# Side-chain swaps in a minibinder against a Xylella STAS domain-containing protein

The target is a STAS domain-containing protein from Xylella.

Target sequence: MGSETKLHRDGNSLVLSGPLNRDAAIGLWSEIQAQSKSNGVSQLNLAGIKQLDSTGVALLAEVMERIRVQGGSVPTIVAPPAGLKELLAAYRMSSDLQFQP

Starting binder sequence: HLSKEELLKKIIEVLKESKKKGESFSEREKKELIILIKKLFKRIAFPEFNSKLLVNIIENLSQKEAIKLIKELLKAVFGKDAEKEIKELLKI

Predicted starting complex, target first:
């Protein structure tokens, strides 16, 4: 019935799937904190993200910042869902990001 | 400790007073806003994330742009919660 937001690591990628919203931010936060402290994460794979809103974008912004602090550079965003680039631009965060299909 | 509604009201008061006084936040107001918003997120068990984002919004954007983004973020965080306070916030 409902889909659950999930997080897992695949090599140097952190993979997110499902809806990216307020409930995901609350439900995944401790796991995101743990995973983003791991060395070697350089990519965020969003191919499985189906829906997002402003809280989901804020969560992504925090995940990207935590990866940058740990690894020295902002991760590449792989397969960004439609609308993400526009929302990041509204937060003035899109100018230093790298995206891949 | 203050309720989520009281913290929202304090944030609203800082934004209104800052806008009334001029077109930029004072350094005191910037620090106060960051502290209040973090306390608010903790009070509602929302992740205390976006410290870098909050700093960027408050410190590096114009007052007008910062107020706009604070409204959008808090509206999304609260959903239908604290509707009266969120409606007041959106009118700033």
């Amino acid at each position: 019935m409902g889909s659950e937001t999930k997080l897992h690591r695949d090599g140097n990628s952190l993979v997110l799937s499902g809806p990216l919203n307020r409930d995901a931010a609350i439900g995944l936060w401790s796991e995101i904190q743990a995973q983003s402290k791991s060395n070697g994460v350089s990519q965020l794979n969003l191919a499985g993200i189906k829906q997002l809103d402003s809280t989901g974008v804020a969560l992504l912004a925090e995940v990207m910042e935590r990866i940058r602090v740990q690894g020295g550079s902002v991760p590449t965003i792989v397969a960004p869902p439609a609308g993400l680039k526009e929302l990041l631009a509204a937060y003035r965060m899109s100018s230093d990001l790298q995206f891949q299909p | 400790h203050l309720s989520k509604e009281e913290l929202l009201k304090k944030i609203i008061e800082v934004l209104k007073e800052s806008k009334k006084k001029g077109e930029s936040f004072s350094e005191r107001e910037k620090k106060e806003l960051i502290i209040l918003i973090k306390k608010l997120f903790k009070r509602i068990a929302f992740p205390e994330f976006n410290s870098k984002l909050l700093v960027n919004i408050i410190e590096n954007l114009s007052q007008k742009e910062a107020i706009k983004l604070i409204k959008e973020l808090l509206k999304a965080v609260f959903g239908k919660d604290a509707e009266k306070e969120i409606k007041e916030l959106l009118k700033i």

All structures and effects on binding described here are computed estimates, and none has been tested experimentally.

## Helix 4 and the loop before helix 3

In trial 1, when A76D is introduced into binder helix 4, the complex is predicted to be tighter. Alanine only grazes target R22, S54 and T55, whereas aspartate rests against target D53 and hydrogen-bonds to the side chain and backbone of target S54. These bonds appear to outweigh the like charge of D53 and a lost backbone hydrogen bond between binder N50 and target E62. A76D is carried forward.

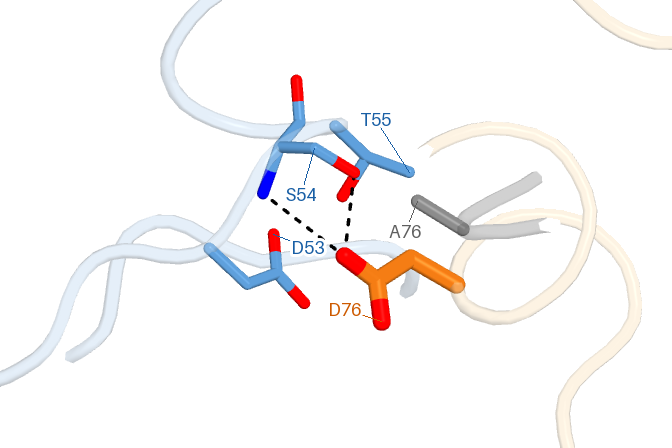
A76D beside target D53, S54 and T55, with the old side chain gray, the new one orange and target residues blue. Throughout, dashed lines are the polar contacts of just the one model drawn; a bond that most other predictions lack is treated as absent in the text.

Trial 2 pairs F46W in the loop with N56M in helix 3, and predicted binding is weaker than for the running best. Binder F46 had packed against target R22 and I26, and binder N56 had hydrogen-bonded to the backbone of target Y91. The variant cannot be placed reliably on the target, and neither swap can be blamed alone.

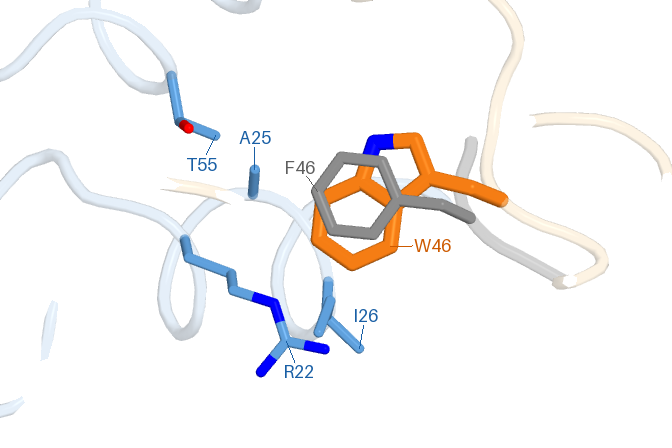
F46W with target R22, A25, I26 and T55.

## Helix 3 near target E62 and Y91

In terms of modeled binding, K52I in trial 3 makes the binder inferior to the running best. Lysine forms a salt bridge with target E62, despite lying near target R66, while isoleucine contacts target E65 and M93. The new packing probably fails to repay the lost charge pair.

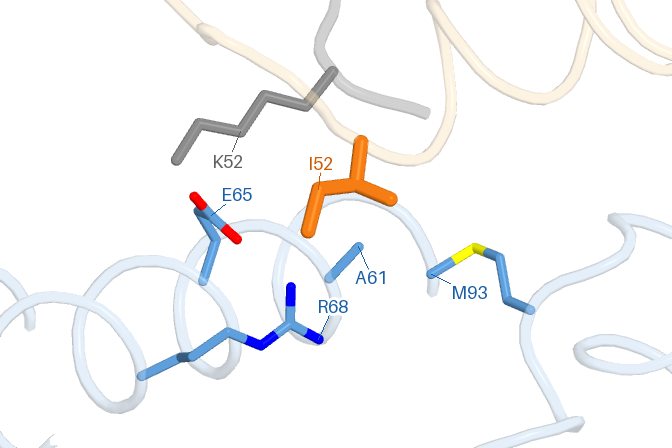
K52I, with the old binder superposed on the new pose, near target A61, E65, R68 and M93.

When trial 4 introduces L53S, the predicted complex is far weaker. Leucine lies against target A58 and Y91, and with serine no dependable binding arrangement emerges. A small polar side chain presumably cannot cover this largely nonpolar patch.

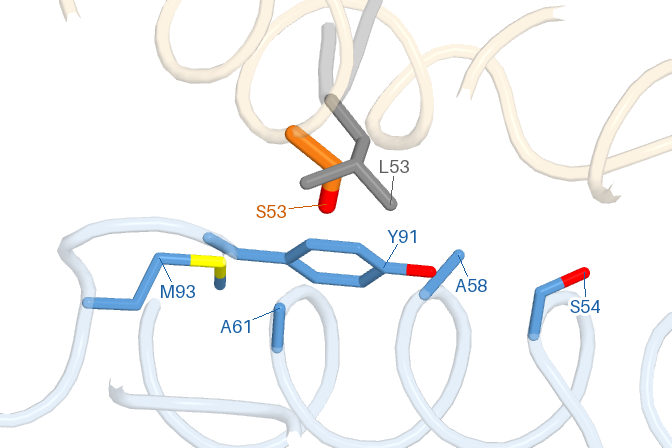
L53S among target S54, A58, Y91 and M93.

## The surface from target S54 to Y91

Computed binding strength for D76W, in trial 5, is far lower than for the running best. Tryptophan removes the carboxylate that bonds to target S54, and the binder's position becomes uncertain. The large ring may not fit this close to the target backbone.

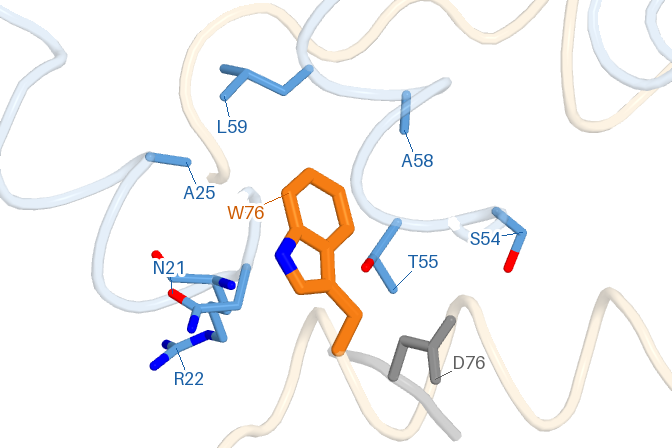
D76W with target R22, A25, S54, T55 and L59.

In trial 6, D76E is expected to make the binder far inferior to the running best. Glutamate keeps the charge but yields no trustworthy model of the complex. Its extra methylene may push the carboxylate past target S54 and crowd the site, suggesting that size matters more here than charge.

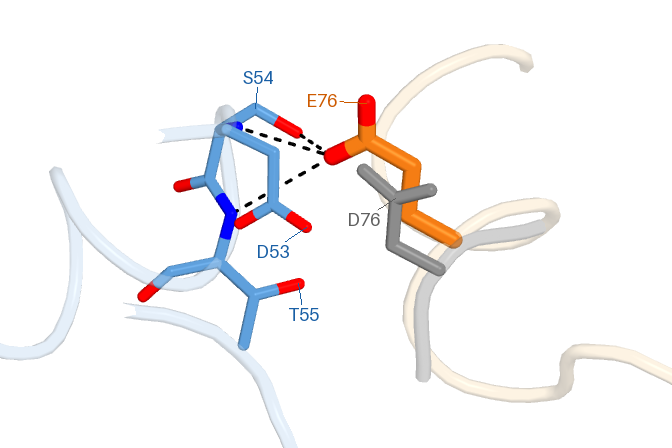
D76E next to target D53, S54 and T55.

With L53N introduced into helix 3 in trial 7, the modeled complex is much weaker. Leucine's packing on target A58 and Y91 gives way to an unresolved arrangement. Asparagine is closer to leucine in size than serine is, so the two results together point to a need for hydrophobic character.

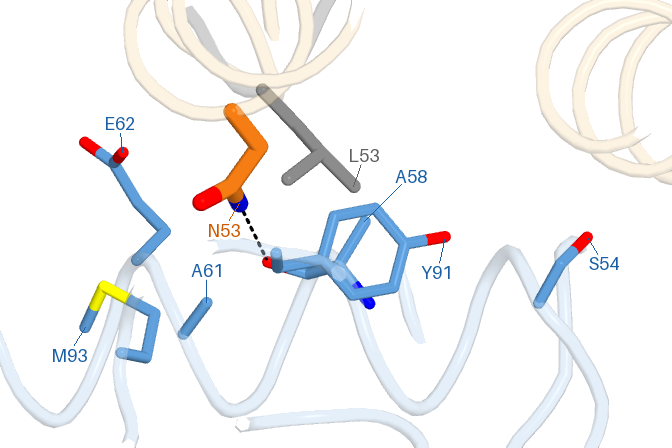
L53N among target A58, E62, Y91 and M93.

Predicted affinity for L69E, a helix 4 swap in trial 8, is lower than for the running best. Leucine contacts target Y91, while the glutamate variant has no well-defined placement. Burying a charge against the aromatic ring is a plausible cost.

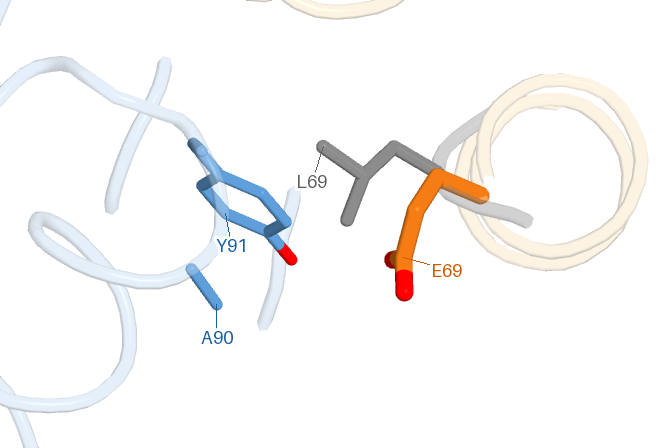
L69E beside target A90 and Y91.

Trial 9 combines E72W and L73I in helix 4, which are predicted to leave the binder inferior to the running best. Beforehand, binder E72 makes a backbone hydrogen bond with target S54, and binder L73 packs against target S54 and T55. The new contacts cannot be assigned reliably, and tryptophan's bulk, isoleucine's branching or both could be responsible.

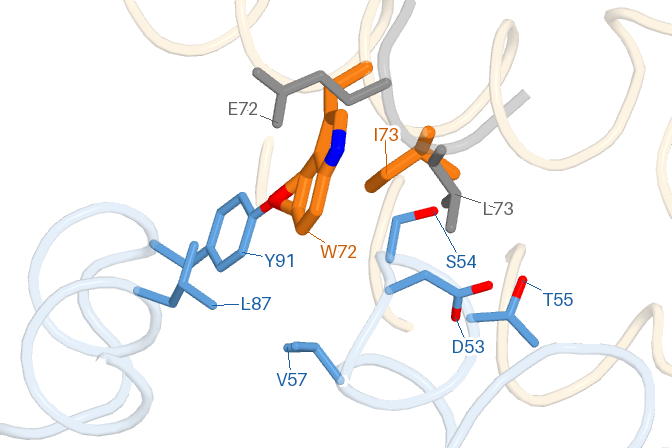
E72W and L73I with target S54, T55, L87 and Y91.

When L73H is introduced in trial 10, the computed complex is far tighter. Histidine preserves leucine's packing against target S54 and T55 and adds a hydrogen bond to S54, although binder E72 loses its backbone bond to that serine. A ring that both packs and hydrogen-bonds seems well suited to these hydroxyl-bearing residues. L73H joins A76D in the running best.

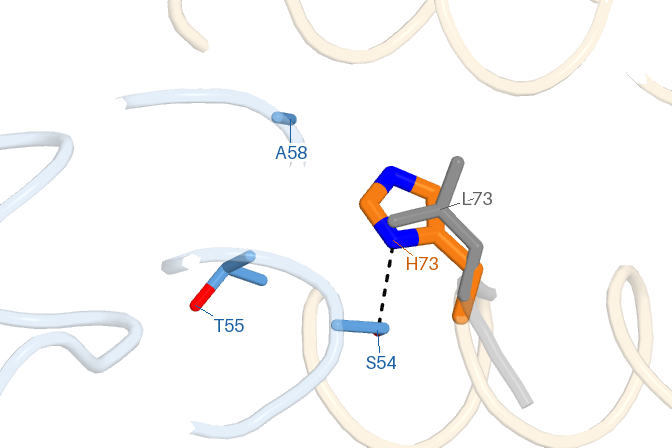
L73H near target S54, T55 and A58.

## Along helix 3

Modeled binding strength for N50S, in trial 11, falls below that of the running best. Asparagine lightly brushes target A25, T55 and A58, and serine brushes only A58. Nearby packing shifts: binder F46 gains target T55, binder P47 trades target I26 for L59 and E62, and binder F49 loses target A25 and W29. This rearrangement may matter more than the sparse contacts of position 50 itself.

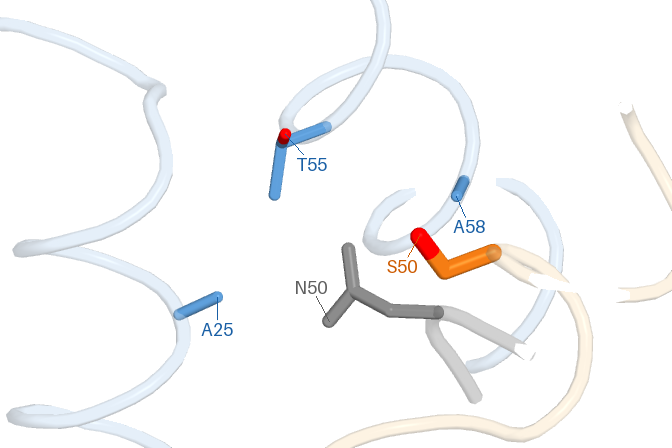
N50S with target A25, T55 and A58.

In trial 12, N50L and I57V together are expected to make the binder superior to the running best. Binder L50 packs against target T55, which asparagine had hardly reached, and V57 keeps isoleucine's contact with target Y91. Elsewhere, binder L69 gains contact with target A90, binder E72 hydrogen-bonds to target Y91, and binder D81 forms a salt bridge with target R22. The helices may seat more closely, but neither swap is tested alone. Both are carried forward.

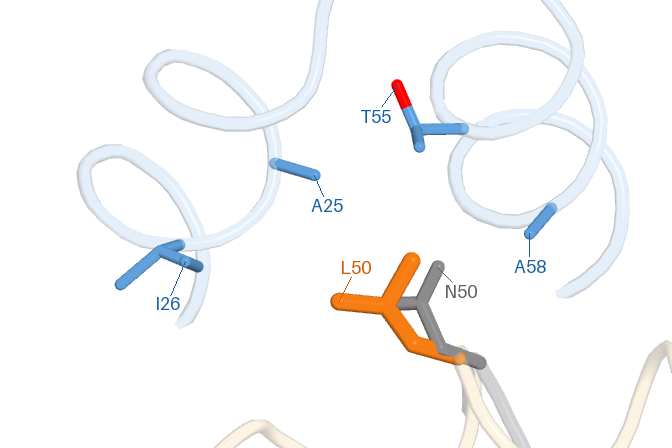
N50L with target A25, I26, T55 and A58.

Once N56K is introduced in trial 13, the complex is predicted to be tighter. In this background, neither asparagine nor lysine touches the target consistently. Binder L69 gains a backbone hydrogen bond with target Y91 and binder P47 loses contact with target W29, but the contacts do not clearly explain the gain. N56K is kept.

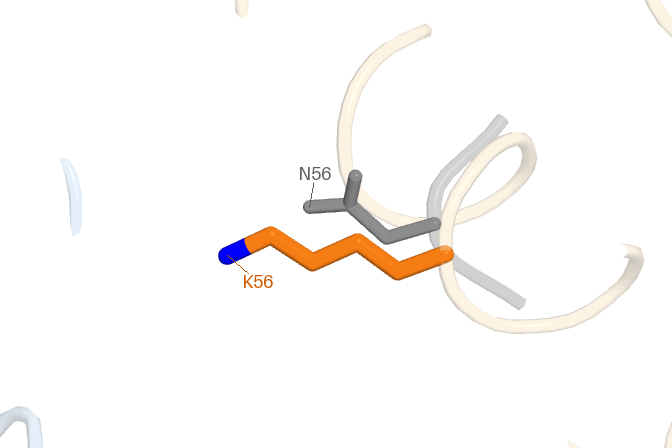
N56K, with no target residue close enough to be drawn.

## The target-facing side of helix 4

Computed binding strength for the reversion D76A, in trial 14, seems about level with the running best. Alanine still contacts target D53, but the position's hydrogen bonds to target S54 disappear, as does the bond from binder E72 to target Y91. Aspartate may matter less now that binder H73 also engages S54, and relief of repulsion from D53 may offset the loss. The running best retains D76.

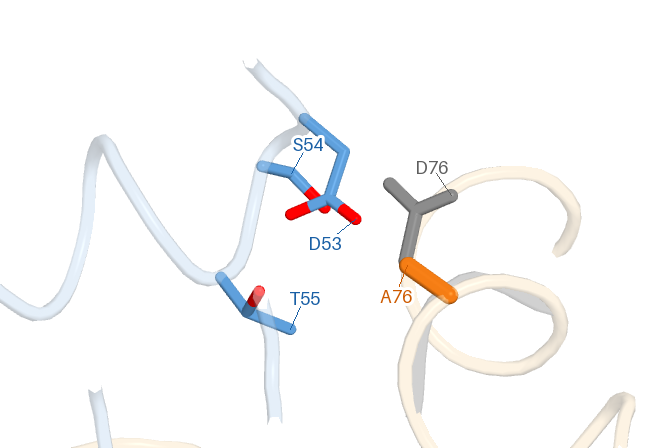
D76A beside target D53, S54 and T55.

For predicted binding, H73I with D76A in trial 15 makes the binder far inferior to the running best. Both positions lose their hydrogen bonds to target S54 and merely skim the surface. Target Y91 also loses its packing with binder V57 and its hydrogen bonds with binder L69 and E72, while binder P47 regains target W29. Because D76A alone changes little, the drop points to the histidine swap, at least when aspartate is absent.

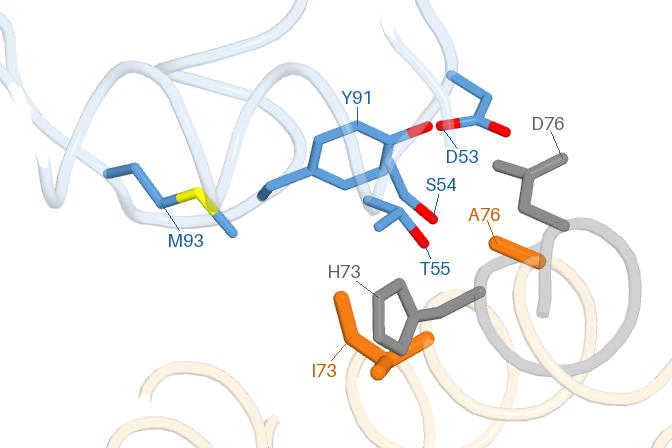
H73I and D76A with target D53, S54, T55 and Y91.

When trial 16 introduces L69Y, the modeled complex is far weaker. Tyrosine contacts target A90 and Y91 as leucine does, but the backbone hydrogen bond with Y91 is gone. Binder P47 now meets target W29 and binder L53 meets target S54, suggesting that the larger ring shifts how the binder sits.

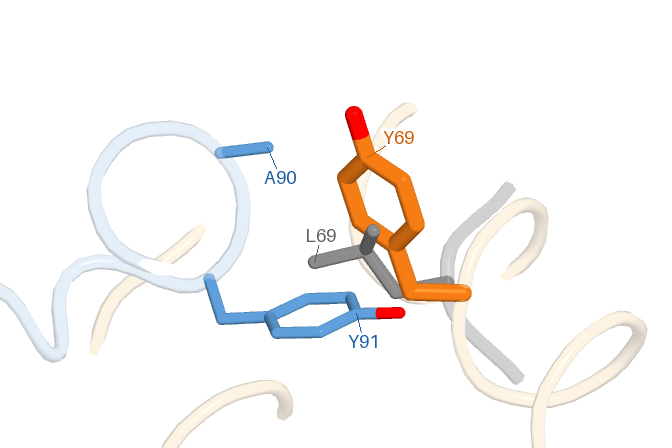
L69Y next to target A90 and Y91.

## The patch around target W29

Predicted binding strength for F49R, a helix 3 swap in trial 17, is lower than for the running best. Phenylalanine spans target A25, W29, A58, L59 and E62. Arginine keeps only W29 and E62, forming a salt bridge with the latter while approaching the like charge of target R66. Binder K52 loses its own bridge to E62, binder L50 moves from target T55 to A58, and binder P47 regains target W29. The swap apparently gives up nonpolar packing merely to exchange one salt bridge for another.

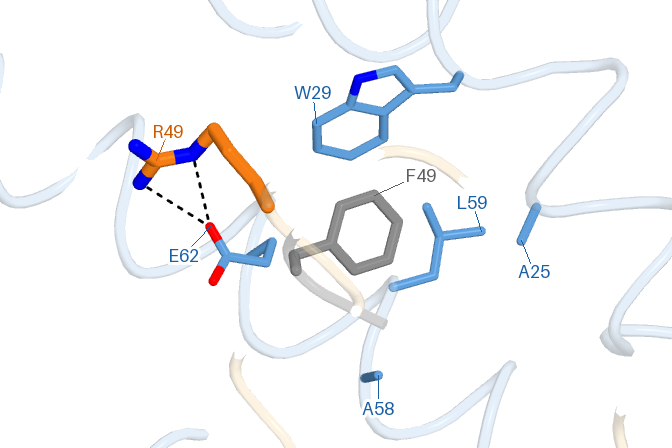
F49R among target A25, W29, A58, L59 and E62.

## The whole interface

The best design overall is that of trial 13, carrying N50L, N56K, I57V, L73H and A76D. Its interface is modeled with confidence, and it is predicted to bind far better than the starting design.

Final binder sequence: HLSKEELLKKIIEVLKESKKKGESFSEREKKELIILIKKLFKRIAFPEFLSKLLVKVIENLSQKEAIKLIKEHLKDVFGKDAEKEIKELLKI

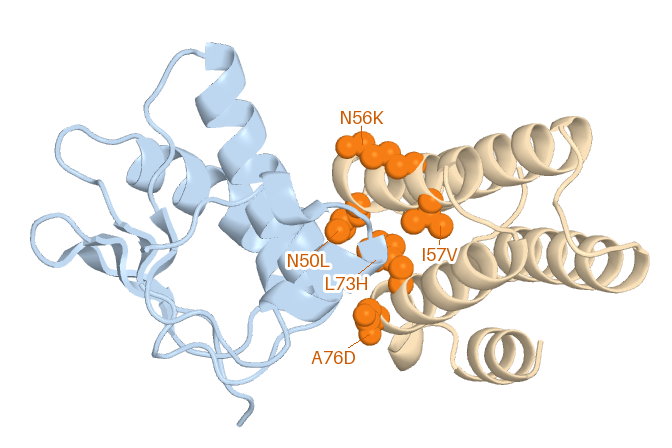
The final complex, with the target pale blue, the binder pale orange and side chains that differ from the start shown as orange spheres.

Around target S54 and T55, the predictions favor side chains that hydrogen-bond without crowding, above all histidine at binder position 73. Position 76 should stay small: aspartate helps when 73 is leucine, alanine does about as well in the final background, and glutamate and tryptophan are strongly disfavored.

On the neighboring nonpolar surface, the predictions favor phenylalanine at binder position 49 against target W29 and L59, and leucines at 53 and 69 against target Y91. Binder L50 and V57 are supported only as a pair, and K56 is favored without a steady contact. In the model, binder F46 and P47 cover target I26, and salt bridges join binder K52, E65 and D81 to target E62, R92 and R22, respectively.

The predictions argue against polar side chains at binder position 53, glutamate or tyrosine at 69, arginine at 49, serine at 50, giving up the salt bridge at 52, and leaving target S54 without a hydrogen-bonding partner.